# Redesigning a nanobody against a winged helix-turn-helix regulator

The target is a winged helix-turn-helix transcriptional regulator from a Patescibacteria bacterium.

Target sequence: MSKNTPKKIVEKVSAVLRNRNTYHLGLVQAKAYRMLKQQTTEALIHLDISTIEWAFLGLLYERPKAVRASVVAEDLGVEAPFVTLIIKKLKKRSLIELKEDAHDSRVKLLCLTSKGKQFVQSTEIHVREVMRPLVQGIDLSDLATYIAVLEQIIQNVQKRAVLDEK

Starting nanobody, numbered sequentially along the chain: QVQLQESGGGLVQPGGSLRLSCAASGSIASASYVGWYRQVPGKERELVATILKGGKAGFADSARGRFTISRGNAKNTVYLQMNNLKPEDTAVYYCWSLNLHSDDDGTWGQGTQVTVSS

Predicted complex (target, then binder):
Amino acid sequence: MSKNTPKKIVEKVSAVLRNRNTYHLGLVQAKAYRMLKQQTTEALIHLDISTIEWAFLGLLYERPKAVRASVVAEDLGVEAPFVTLIIKKLKKRSLIELKEDAHDSRVKLLCLTSKGKQFVQSTEIHVREVMRPLVQGIDLSDLATYIAVLEQIIQNVQKRAVLDEK
Amino acid sequence: QVQLQESGGGLVQPGGSLRLSCAASGSIASASYVGWYRQVPGKERELVATILKGGKAGFADSARGRFTISRGNAKNTVYLQMNNLKPEDTAVYYCWSLNLHSDDDGTWGQGTQVTVSS
């Protein structure tokens, strides 16, 4: 993409979409994702924590109550065996713990330890400093629209998957 | 277990400056993070500033641009320089450290009161 004004970028994308050239949109999304992931990976390099493990901890931090592993797997968009590996690593580092559900002691819930909460708070500050210049010049309304579009795409994929299971 | 003790708090007018000091009973050079939290009565402690092993500093939005954090020459001190103080900076300030590669919880100091009165 050229470094033109946002209006010119939208005009180019609109022309591509009218011509039904879907591969161009997919390449832009994949490139942006890989570049943002690389920046976050570099911010975390000295903490021996991967970007998906960071996201896992962030999801737990945002939730005031302990949650099922299946909820975290769904929120991350990953398979249950992979979540099990993440849990094992983060437990070994004392960043998370398991608790019993108040209504069913056979149910195990995930939450951050005190160490895990402090780690998330400290690390978020450093990651934010890396991310701040990457969104410079983008209005909050445009970022909100971007997130809303991604959420709609996720919903459309989920709706299609339900229809295909029949 | 390392013990942390804060000093340098006090009463200051808006726009003023204070320098908080934290003395550790032993080395904190291996800590993953050292830094400062603060607490206003009736609220939870909030992170103000951290310094990562290796020297990178990070600041909460409320502190960014006004505060600086540094380690002392000895391996057992941390300083918070607070400039352009505002009444909303009034709180008890706690020195804090976290070692990611230890099973121990984070370590807290006793706190030092900072009061910014108009």
């Amino acid at each position: 993409m050229s470094k033109n004004t946002p209006k010119k970028i939208v005009e180019k994308v609109s022309a591509v979409l009218r011509n039904r050239n879907t591969y161009h949109l997919g390449l832009v999304q994949a490139k942006a994702y890989r570049m943002l992931k690389q920046q976050t990976t570099e911010a975390l390099i000295h903490l021996d924590i991967s970007t998906i493990e960071w996201a896992f901890l962030g999801l737990l931090y945002e939730r005031p109550k302990a949650v099922r592993a299946s909820v975290v797997a769904e929120d991350l968009g990953v398979e249950a065996p992979f979540v099990t590996l993440i849990i094992k690593k983060l437990k070994k580092r004392s960043l998370i713990e398991l608790k019993e559900d108040a209504h069913d002691s056979r149910v195990k819930l995930l939450c951050l330890t005190s160490k895990g909460k402090q780690f998330v708070q400290s690390t978020e500050i450093h990651v934010r400093e890396v991310m701040r210049p990457l969104v410079q010049g983008i209005d909050l309304s445009d970022l909100a629209t971007y997130i809303a579009v991604l959420e709609q795409i996720i919903q459309n994929v989920q709706k299609r998957a339900v229809l295909d299971e029949k | 277990q390392v013990q942390l003790q804060e000093s340098g708090g006090g009463l200051v007018q808006p726009g003023g400056s204070l320098r908080l000091s934290c003395a550790a009973s032993g080395s904190i050079a291996s800590a993953s993070y050292v830094g400062w939290y603060r607490q206003v009565p009736g609220k939870e402690r909030e992170l103000v500033a951290t310094i990562l092993k290796g020297g990178k500093a990070g600041f909460a939005d409320s502190a960014r641009g006004r505060f600086t954090i540094s380690r002392g020459n000895a391996k057992n001190t941390v300083y918070l320089q607070m400039n352009n103080l505002k009444p909303e900076d009034t709180a008890v300030y706690y020195c804090w450290s976290l070692n990611l590669h230890s099973d121990d919880d984070g370590t807290w100091g006793q706190g030092t009161q900072v009061t910014v009165s108009s």

Every structure and outcome here is computed, and none is measured.

## Trial 1: L52->A, G54->D

In which direction do L52->A and G54->D push predicted binding? Upward.

Both lie in the binder's CDR2 loop. Alanine still rests against target H126, so that contact does not need leucine's bulk. D54 reaches target H46, where glycine has no steady partner. Either replacement could account for the gain, and both enter the reference, the best design so far.

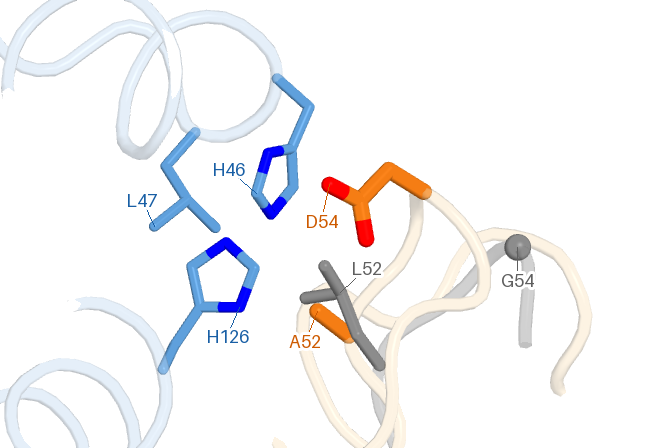
L52->A and G54->D near target H46 and H126, with old side chains gray, new ones orange and target residues blue. In every panel, a dashed line is a polar contact in that particular model; the text goes by what most predictions agree on, which may be fewer bonds.

## Trial 2: Y33->F, G58->A, L100->V

Is the variant with Y33->F, G58->A and L100->V a gain, a loss or neutral for predicted binding? A gain.

In CDR1, F33 gives up tyrosine's hydrogen bond to target T123 and trades contact with target F119 for H126. In CDR2, A58 sets a methyl group against target I125 and H126, plausibly filling space that glycine leaves empty. In CDR3, the shorter V100 keeps target K115 and F119 but lets go of L47, R93 and L95. All three carry forward, with their separate contributions unknown.

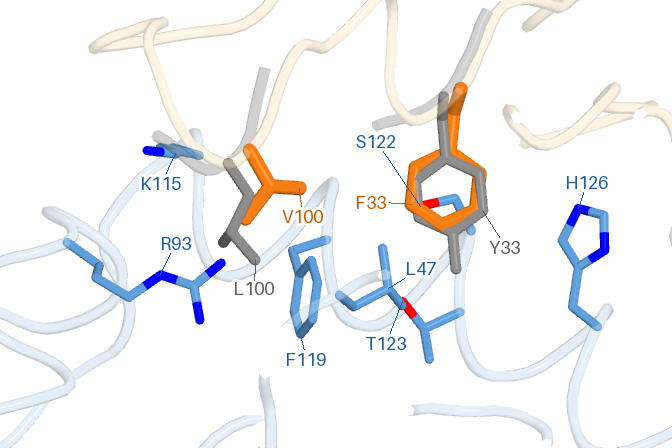
Y33->F and L100->V among target L47, K115, F119, T123 and H126.

## Trial 3: S32->T, K56->R, A57->T

Where does the variant with S32->T, K56->R and A57->T stand in predicted binding? About level with the reference.

Binder positions 32 and 57 only graze the target, before and after. R56 gains a hydrogen bond to the backbone of target A43, but such a peripheral bond may do little more than replace one to water. The reference is unchanged.

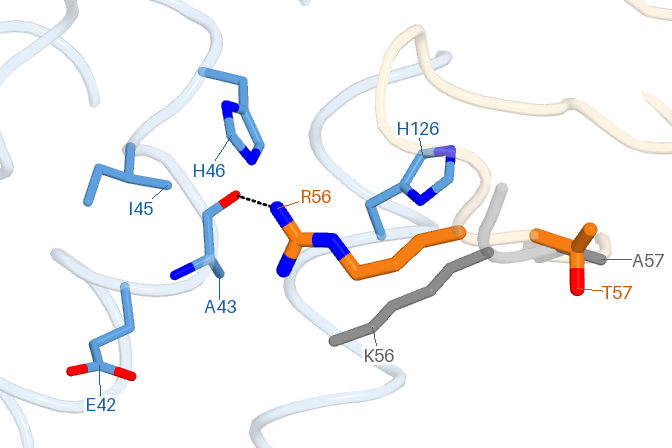
K56->R and A57->T near target A43, H46 and H126.

## Trial 4: T50->S, D54->N, S102->T, D103->S

Do T50->S, D54->N, S102->T and D103->S bring about stronger binding than the reference has? Yes, stronger binding is predicted.

In CDR2, T50 hydrogen-bonds to target H126 alone, whereas S50 bonds to both S122 and H126. Shedding a methyl group may let the hydroxyl settle better against this helix. N54, like the aspartate, hardly meets target H46.

In CDR3, T102 gains a backbone hydrogen bond to target K115, and position 103 moves its backbone bond from target K115 to S94. No replacement is tested alone, and all four join the reference.

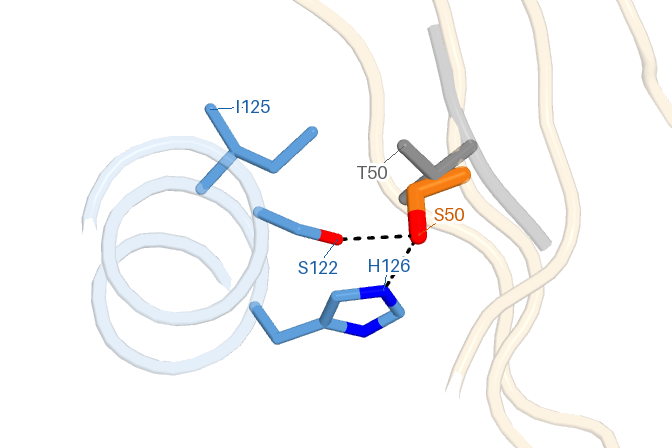
T50->S beside target S122, I125 and H126.

## Trial 5: K56->N, F59->L, T102->Y, D104->N

Which way does predicted affinity move with K56->N, F59->L, T102->Y and D104->N? It stays roughly put.

Binder positions 56 and 59 remain on the fringe. Y102 preserves the backbone hydrogen bond to target K115, as suits a bond that needs no particular binder side chain. N104 loses its own bond to that lysine, while binder D61 gains a salt bridge to target R132. None of the replacements is kept.

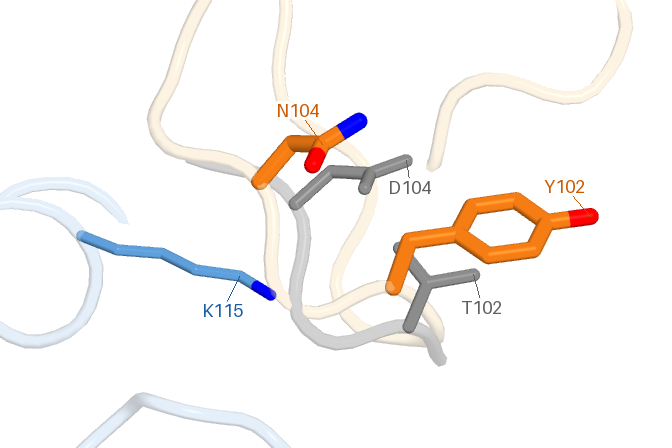
T102->Y and D104->N beside target K115.

## Trial 6: V100->P, H101->L, D104->E, G106->S

Is the variant with V100->P, H101->L, D104->E and G106->S worth synthesizing for tighter binding? Probably not; predicted binding looks unchanged.

Within CDR3, P100 holds on to target F119 but not L47. L101 still touches target L47, though it cannot make histidine's hydrogen bond to the target's H46 backbone. E104 keeps the backbone bond to target K115, and S106 adds a hydrogen bond to target Q118. Losses and gains may cancel, and the reference stands.

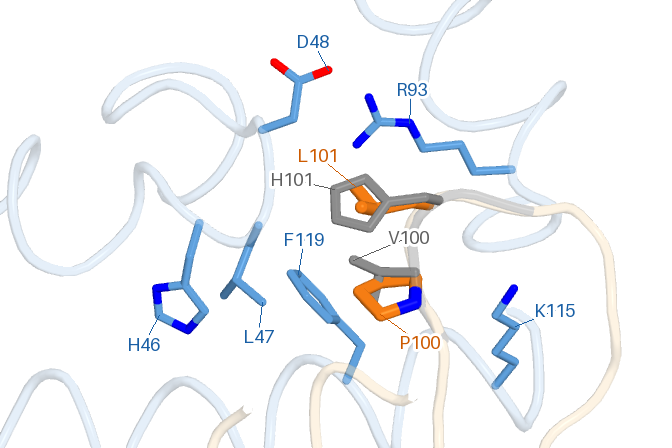
V100->P and H101->L near target H46, L47 and F119.

## Trial 7: F33->I, K56->S

In which direction do F33->I and K56->S push modelled binding? Downward.

The F33 ring spans target L47, F119, S122, T123 and H126. Isoleucine is also hydrophobic, but it is shorter and misses the last two. Since binder position 56 only brushes the target either way, the missing ring is the likelier cause. Both replacements are dropped.

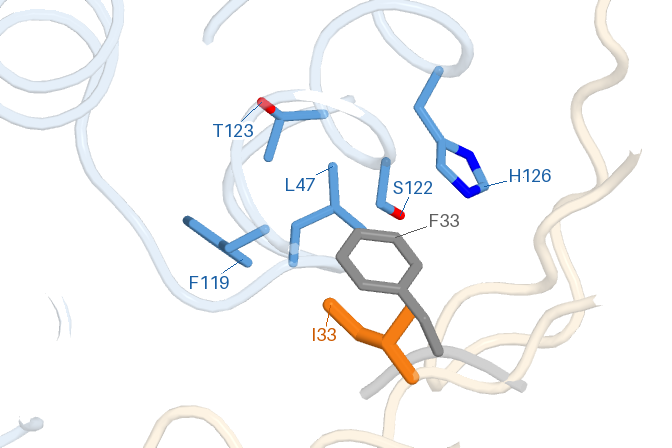
F33->I among target L47, F119, S122, T123 and H126.

## Trial 8: S50->T, A58->G, V100->P

Do S50->T, A58->G and V100->P amount to a gain, a loss or no change in predicted binding? A large loss.

T50 lacks the hydrogen bond to target S122, G58 has no methyl to press against target I125 and H126, and P100 leaves target L47 and F119. That proline is tolerated in trial 6, which points toward the two CDR2 reversions, although it may behave differently in this company. The reference holds.

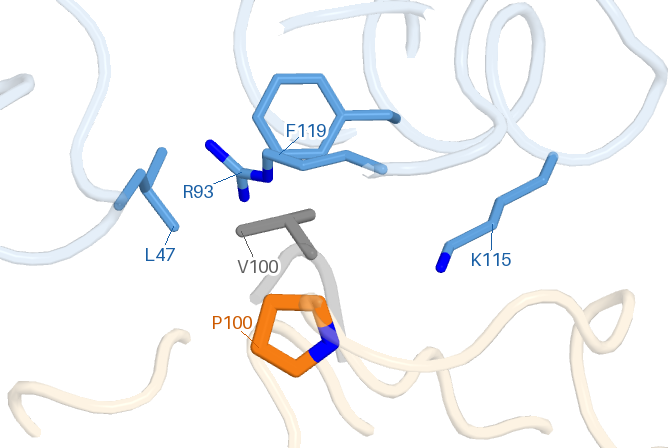
V100->P near target L47, K115 and F119.

## Trial 9: F33->H, S50->Q, L98->Y, H101->M

Where do F33->H, S50->Q, L98->Y and H101->M leave predicted binding? Far behind the reference.

The variant has no reliably modelled placement, so no new contacts can explain the result. The replaced residues together cover target H46, L47 and the helix from K115 to H126. A more polar ring at binder position 33 and larger side chains at 50 and 98 could plausibly spoil that fit. Nothing carries forward.

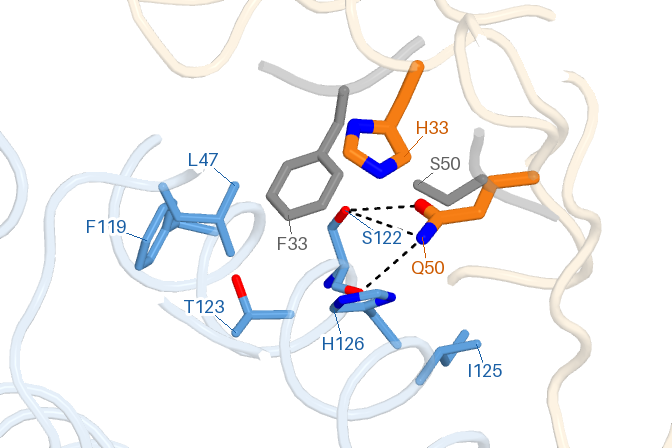
F33->H and S50->Q with target F119, S122, T123 and H126.

## Trial 10: K56->A, F59->I

Do K56->A and F59->I produce stronger binding? No; it is predicted to roughly match the reference.

Binder position 56 merely skims target H126, and position 59 skims target I125, with either side chain. Removing a charge and a ring at no evident cost suggests that these CDR2 side chains contribute little. The reference stays.

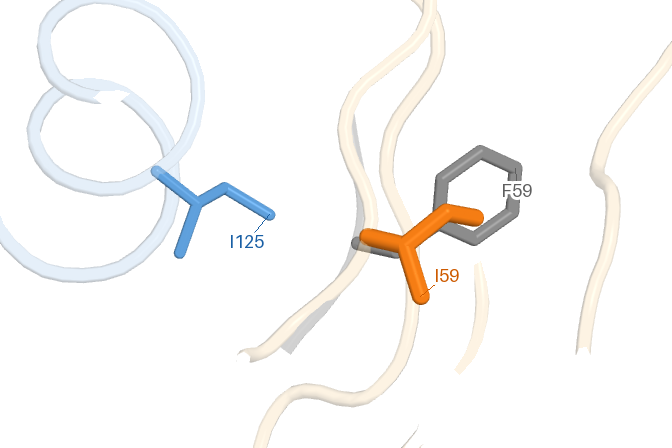
F59->I beside target I125.

## Trial 11: F33->Y, L98->I

Which way does computed affinity move with F33->Y and L98->I? Essentially nowhere.

Y33 covers the same target patch as phenylalanine and adds a hydrogen bond to target T123. In CDR3, I98 retains target K115 and F119 but loses Q118. The effects could offset each other, or both could be small, with the ring mattering more than its hydroxyl. Neither replacement is adopted.

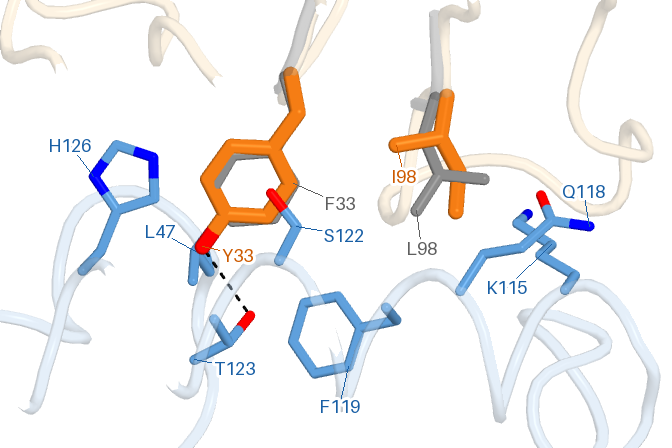
F33->Y and L98->I among target K115, Q118, F119 and T123.

## Trial 12: S32->T, S50->T, A57->T, T102->S

Would a variant with S32->T, S50->T, A57->T and T102->S be worth making for tighter binding? No, it is expected to bind more weakly.

T32 and T57 stay marginal, and S102 maintains the backbone bond to target K115. T50 again forfeits the hydrogen bond to target S122, making it the leading suspect. However, binder V100 and H101 also lose contact with target L47, so the cost may be shared. The reference is retained.

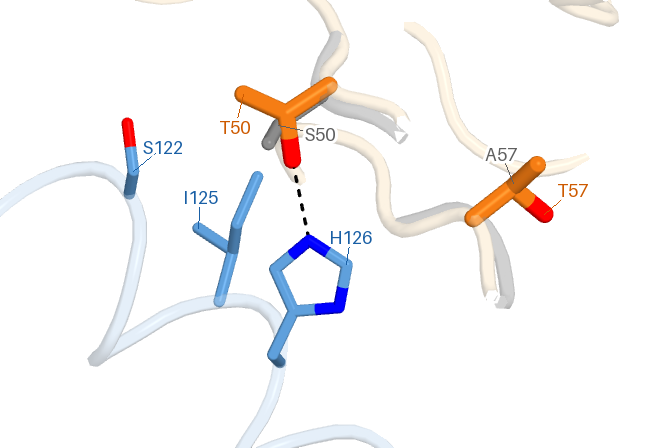
S50->T and A57->T near target S122, I125 and H126.

## Trial 13: S50->N, T102->W, S103->R, G106->F

In which direction do S50->N, T102->W, S103->R and G106->F send predicted binding? Sharply downward.

N50 keeps the hydrogen bonds to target S122 and H126, and W102 keeps the backbone bond to target K115. R103 loses the bond to target S94, while F106 newly leans on target K115 and Q118. Nearby, binder L98 parts from target Q118, and binder V100 from target L47.

The added bulk may shift CDR3, and arginine brings positive charge near a target lysine, but the contacts do not fully explain so large a drop. All four are discarded.

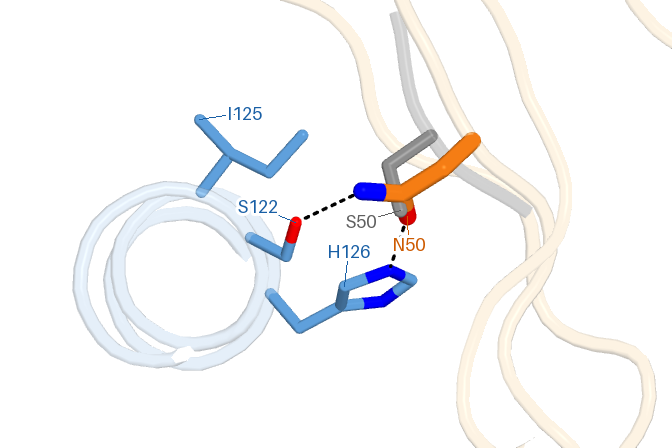
S50->N beside target S122, I125 and H126.

## Trial 14: I28->L, S50->T, A58->S, H101->S

Is the combination of I28->L, S50->T, A58->S and H101->S a gain, a loss or neutral for modelled binding? A loss.

Position 28 in CDR1 has no steady partner in either form. T50 touches target S122 but makes neither of serine's hydrogen bonds, and the more polar S58 keeps target I125 while losing H126. S101 gives up histidine's hold on target H46 and L47. Weakened contacts in either CDR2 or CDR3 could be responsible, and the reference remains.

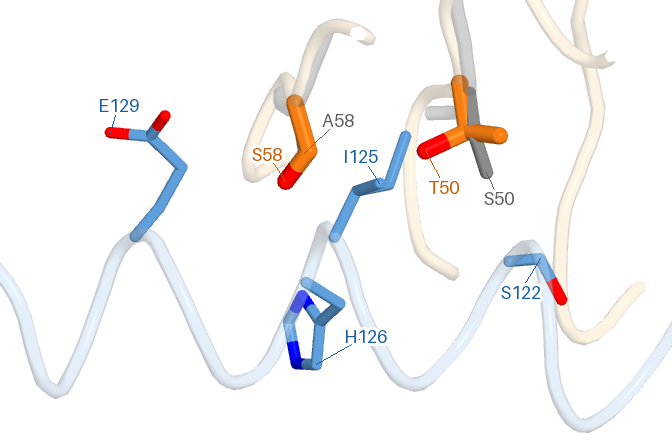
A58->S and S50->T near target S122, I125 and H126.

## Trial 15: T102->K, S103->T, G106->S

How does the variant with T102->K, S103->T and G106->S compare in predicted binding? It is about even with the reference.

K102 and T103 preserve the backbone hydrogen bonds to target K115 and S94, respectively, suggesting that the loop's path matters more here than its side chains. S106 bonds to target Q118, as in trial 6, again with no net benefit. The variant is set aside.

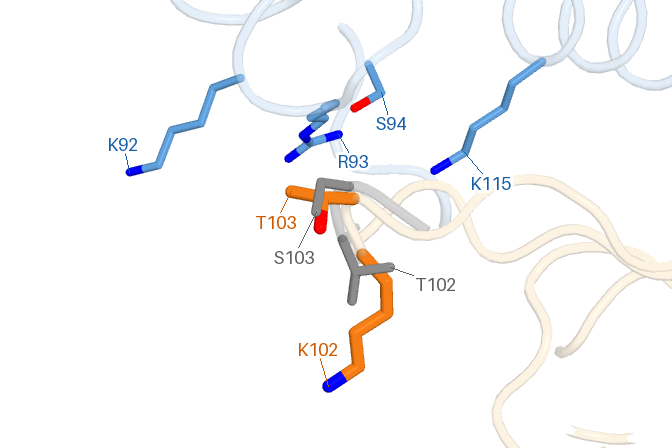
S103->T and T102->K near target K92, S94 and K115.

## Trial 16: I51->F, A58->L, S103->T

Do I51->F, A58->L and S103->T strengthen binding? No, predicted binding weakens greatly.

F51 loses isoleucine's faint touch on target H126, L58 meets target H126 but no longer I125, and T103 loses the bond to target S94. Binder F33 also parts from target H126, and binder S50 loses its bond to target S122.

Because T103 is tolerated in trial 15, the larger CDR2 residues look more responsible. Leucine may wedge the surfaces apart, or phenylalanine may distort the loop. None is kept.

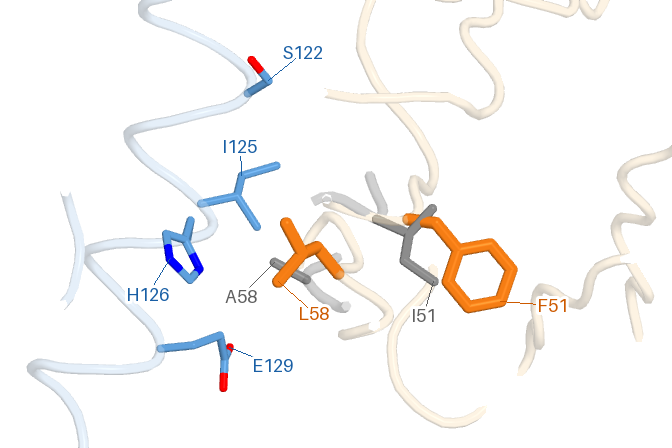
A58->L and I51->F near target S122, I125 and H126.

## Trial 17: S50->T, A57->V, A58->T

Which way does expected affinity move with S50->T, A57->V and A58->T? Far downward.

T50 once more lacks the bond to target S122, and V57 has no steady contact. T58 keeps target I125 and H126, reaches E129 and adds a hydrogen bond to H126. These extra contacts do not rescue the variant, perhaps because branched side chains crowd a stretch of CDR2 that lies close to the helix. The reference is unchanged.

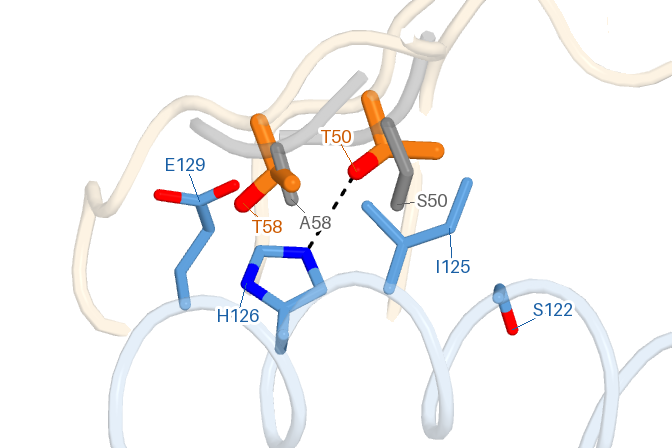
A58->T and S50->T near target S122, I125, H126 and E129.

## Trial 18: I51->V, F59->N, D105->N

If the goal is tighter binding, is the variant with I51->V, F59->N and D105->N worth synthesizing? Probably not; predicted binding is much the same.

V51 and N59 remain at the margins of target H126 and I125. N105 only just reaches target K115, where aspartate has no steady contact. These side chains appear to carry little of the interface, and the replacements are not adopted.

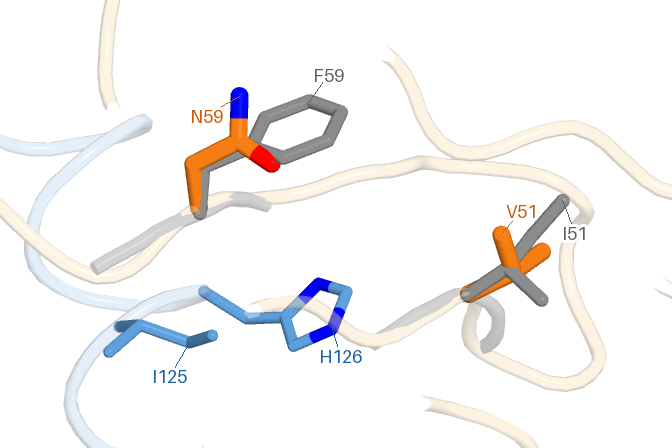
F59->N and I51->V near target I125 and H126.

## The final design

The best design is the one from trial 4, predicted to bind far better than the starting nanobody. It carries Y33->F, T50->S, L52->A, G54->N (by way of aspartate), G58->A, L100->V, S102->T and D103->S.

Final sequence: QVQLQESGGGLVQPGGSLRLSCAASGSIASASFVGWYRQVPGKERELVASIAKNGKAAFADSARGRFTISRGNAKNTVYLQMNNLKPEDTAVYYCWSLNVHTSDDGTWGQGTQVTVSS

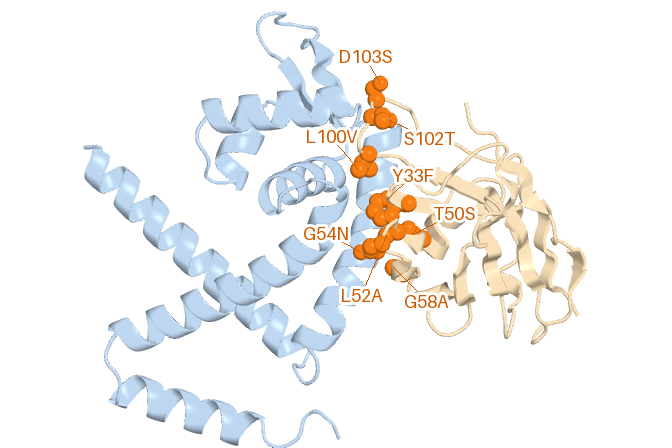
The whole final complex, with the target pale blue, the binder pale orange and side chains that differ from the start as orange spheres.

## What this target wants from a binder

The predictions favor a close fit along the target's helical surface from K115 to R132. At binder position 33 they favor phenylalanine or tyrosine, whose ring can span target L47, F119, S122, T123 and H126. In CDR2 they favor small residues: serine at 50 to bond with target S122 and H126, and alanine at 58 against target I125 and H126. Every variant that replaces S50 or A58 fares worse, though always alongside other replacements.

In CDR3, the favored design sets hydrophobic residues at 98 and 100 against target F119, and H101 against target H46 and L47. Backbone hydrogen bonds tie the loop to target K115 and S94. The binder's framework also contributes, although no trial varies it: Y37 and L47 meet target Q121, W108 joins CDR3's W96 on target Q118, and D61 and R64 form salt bridges with target R128 and E129, respectively.

Binder positions 56, 59 and 102 accept varied side chains. The predictions argue against losing the ring at 33, enlarging or branching 50 and 58, trimming 58 to glycine, or loading CDR3 with several bulky residues at once.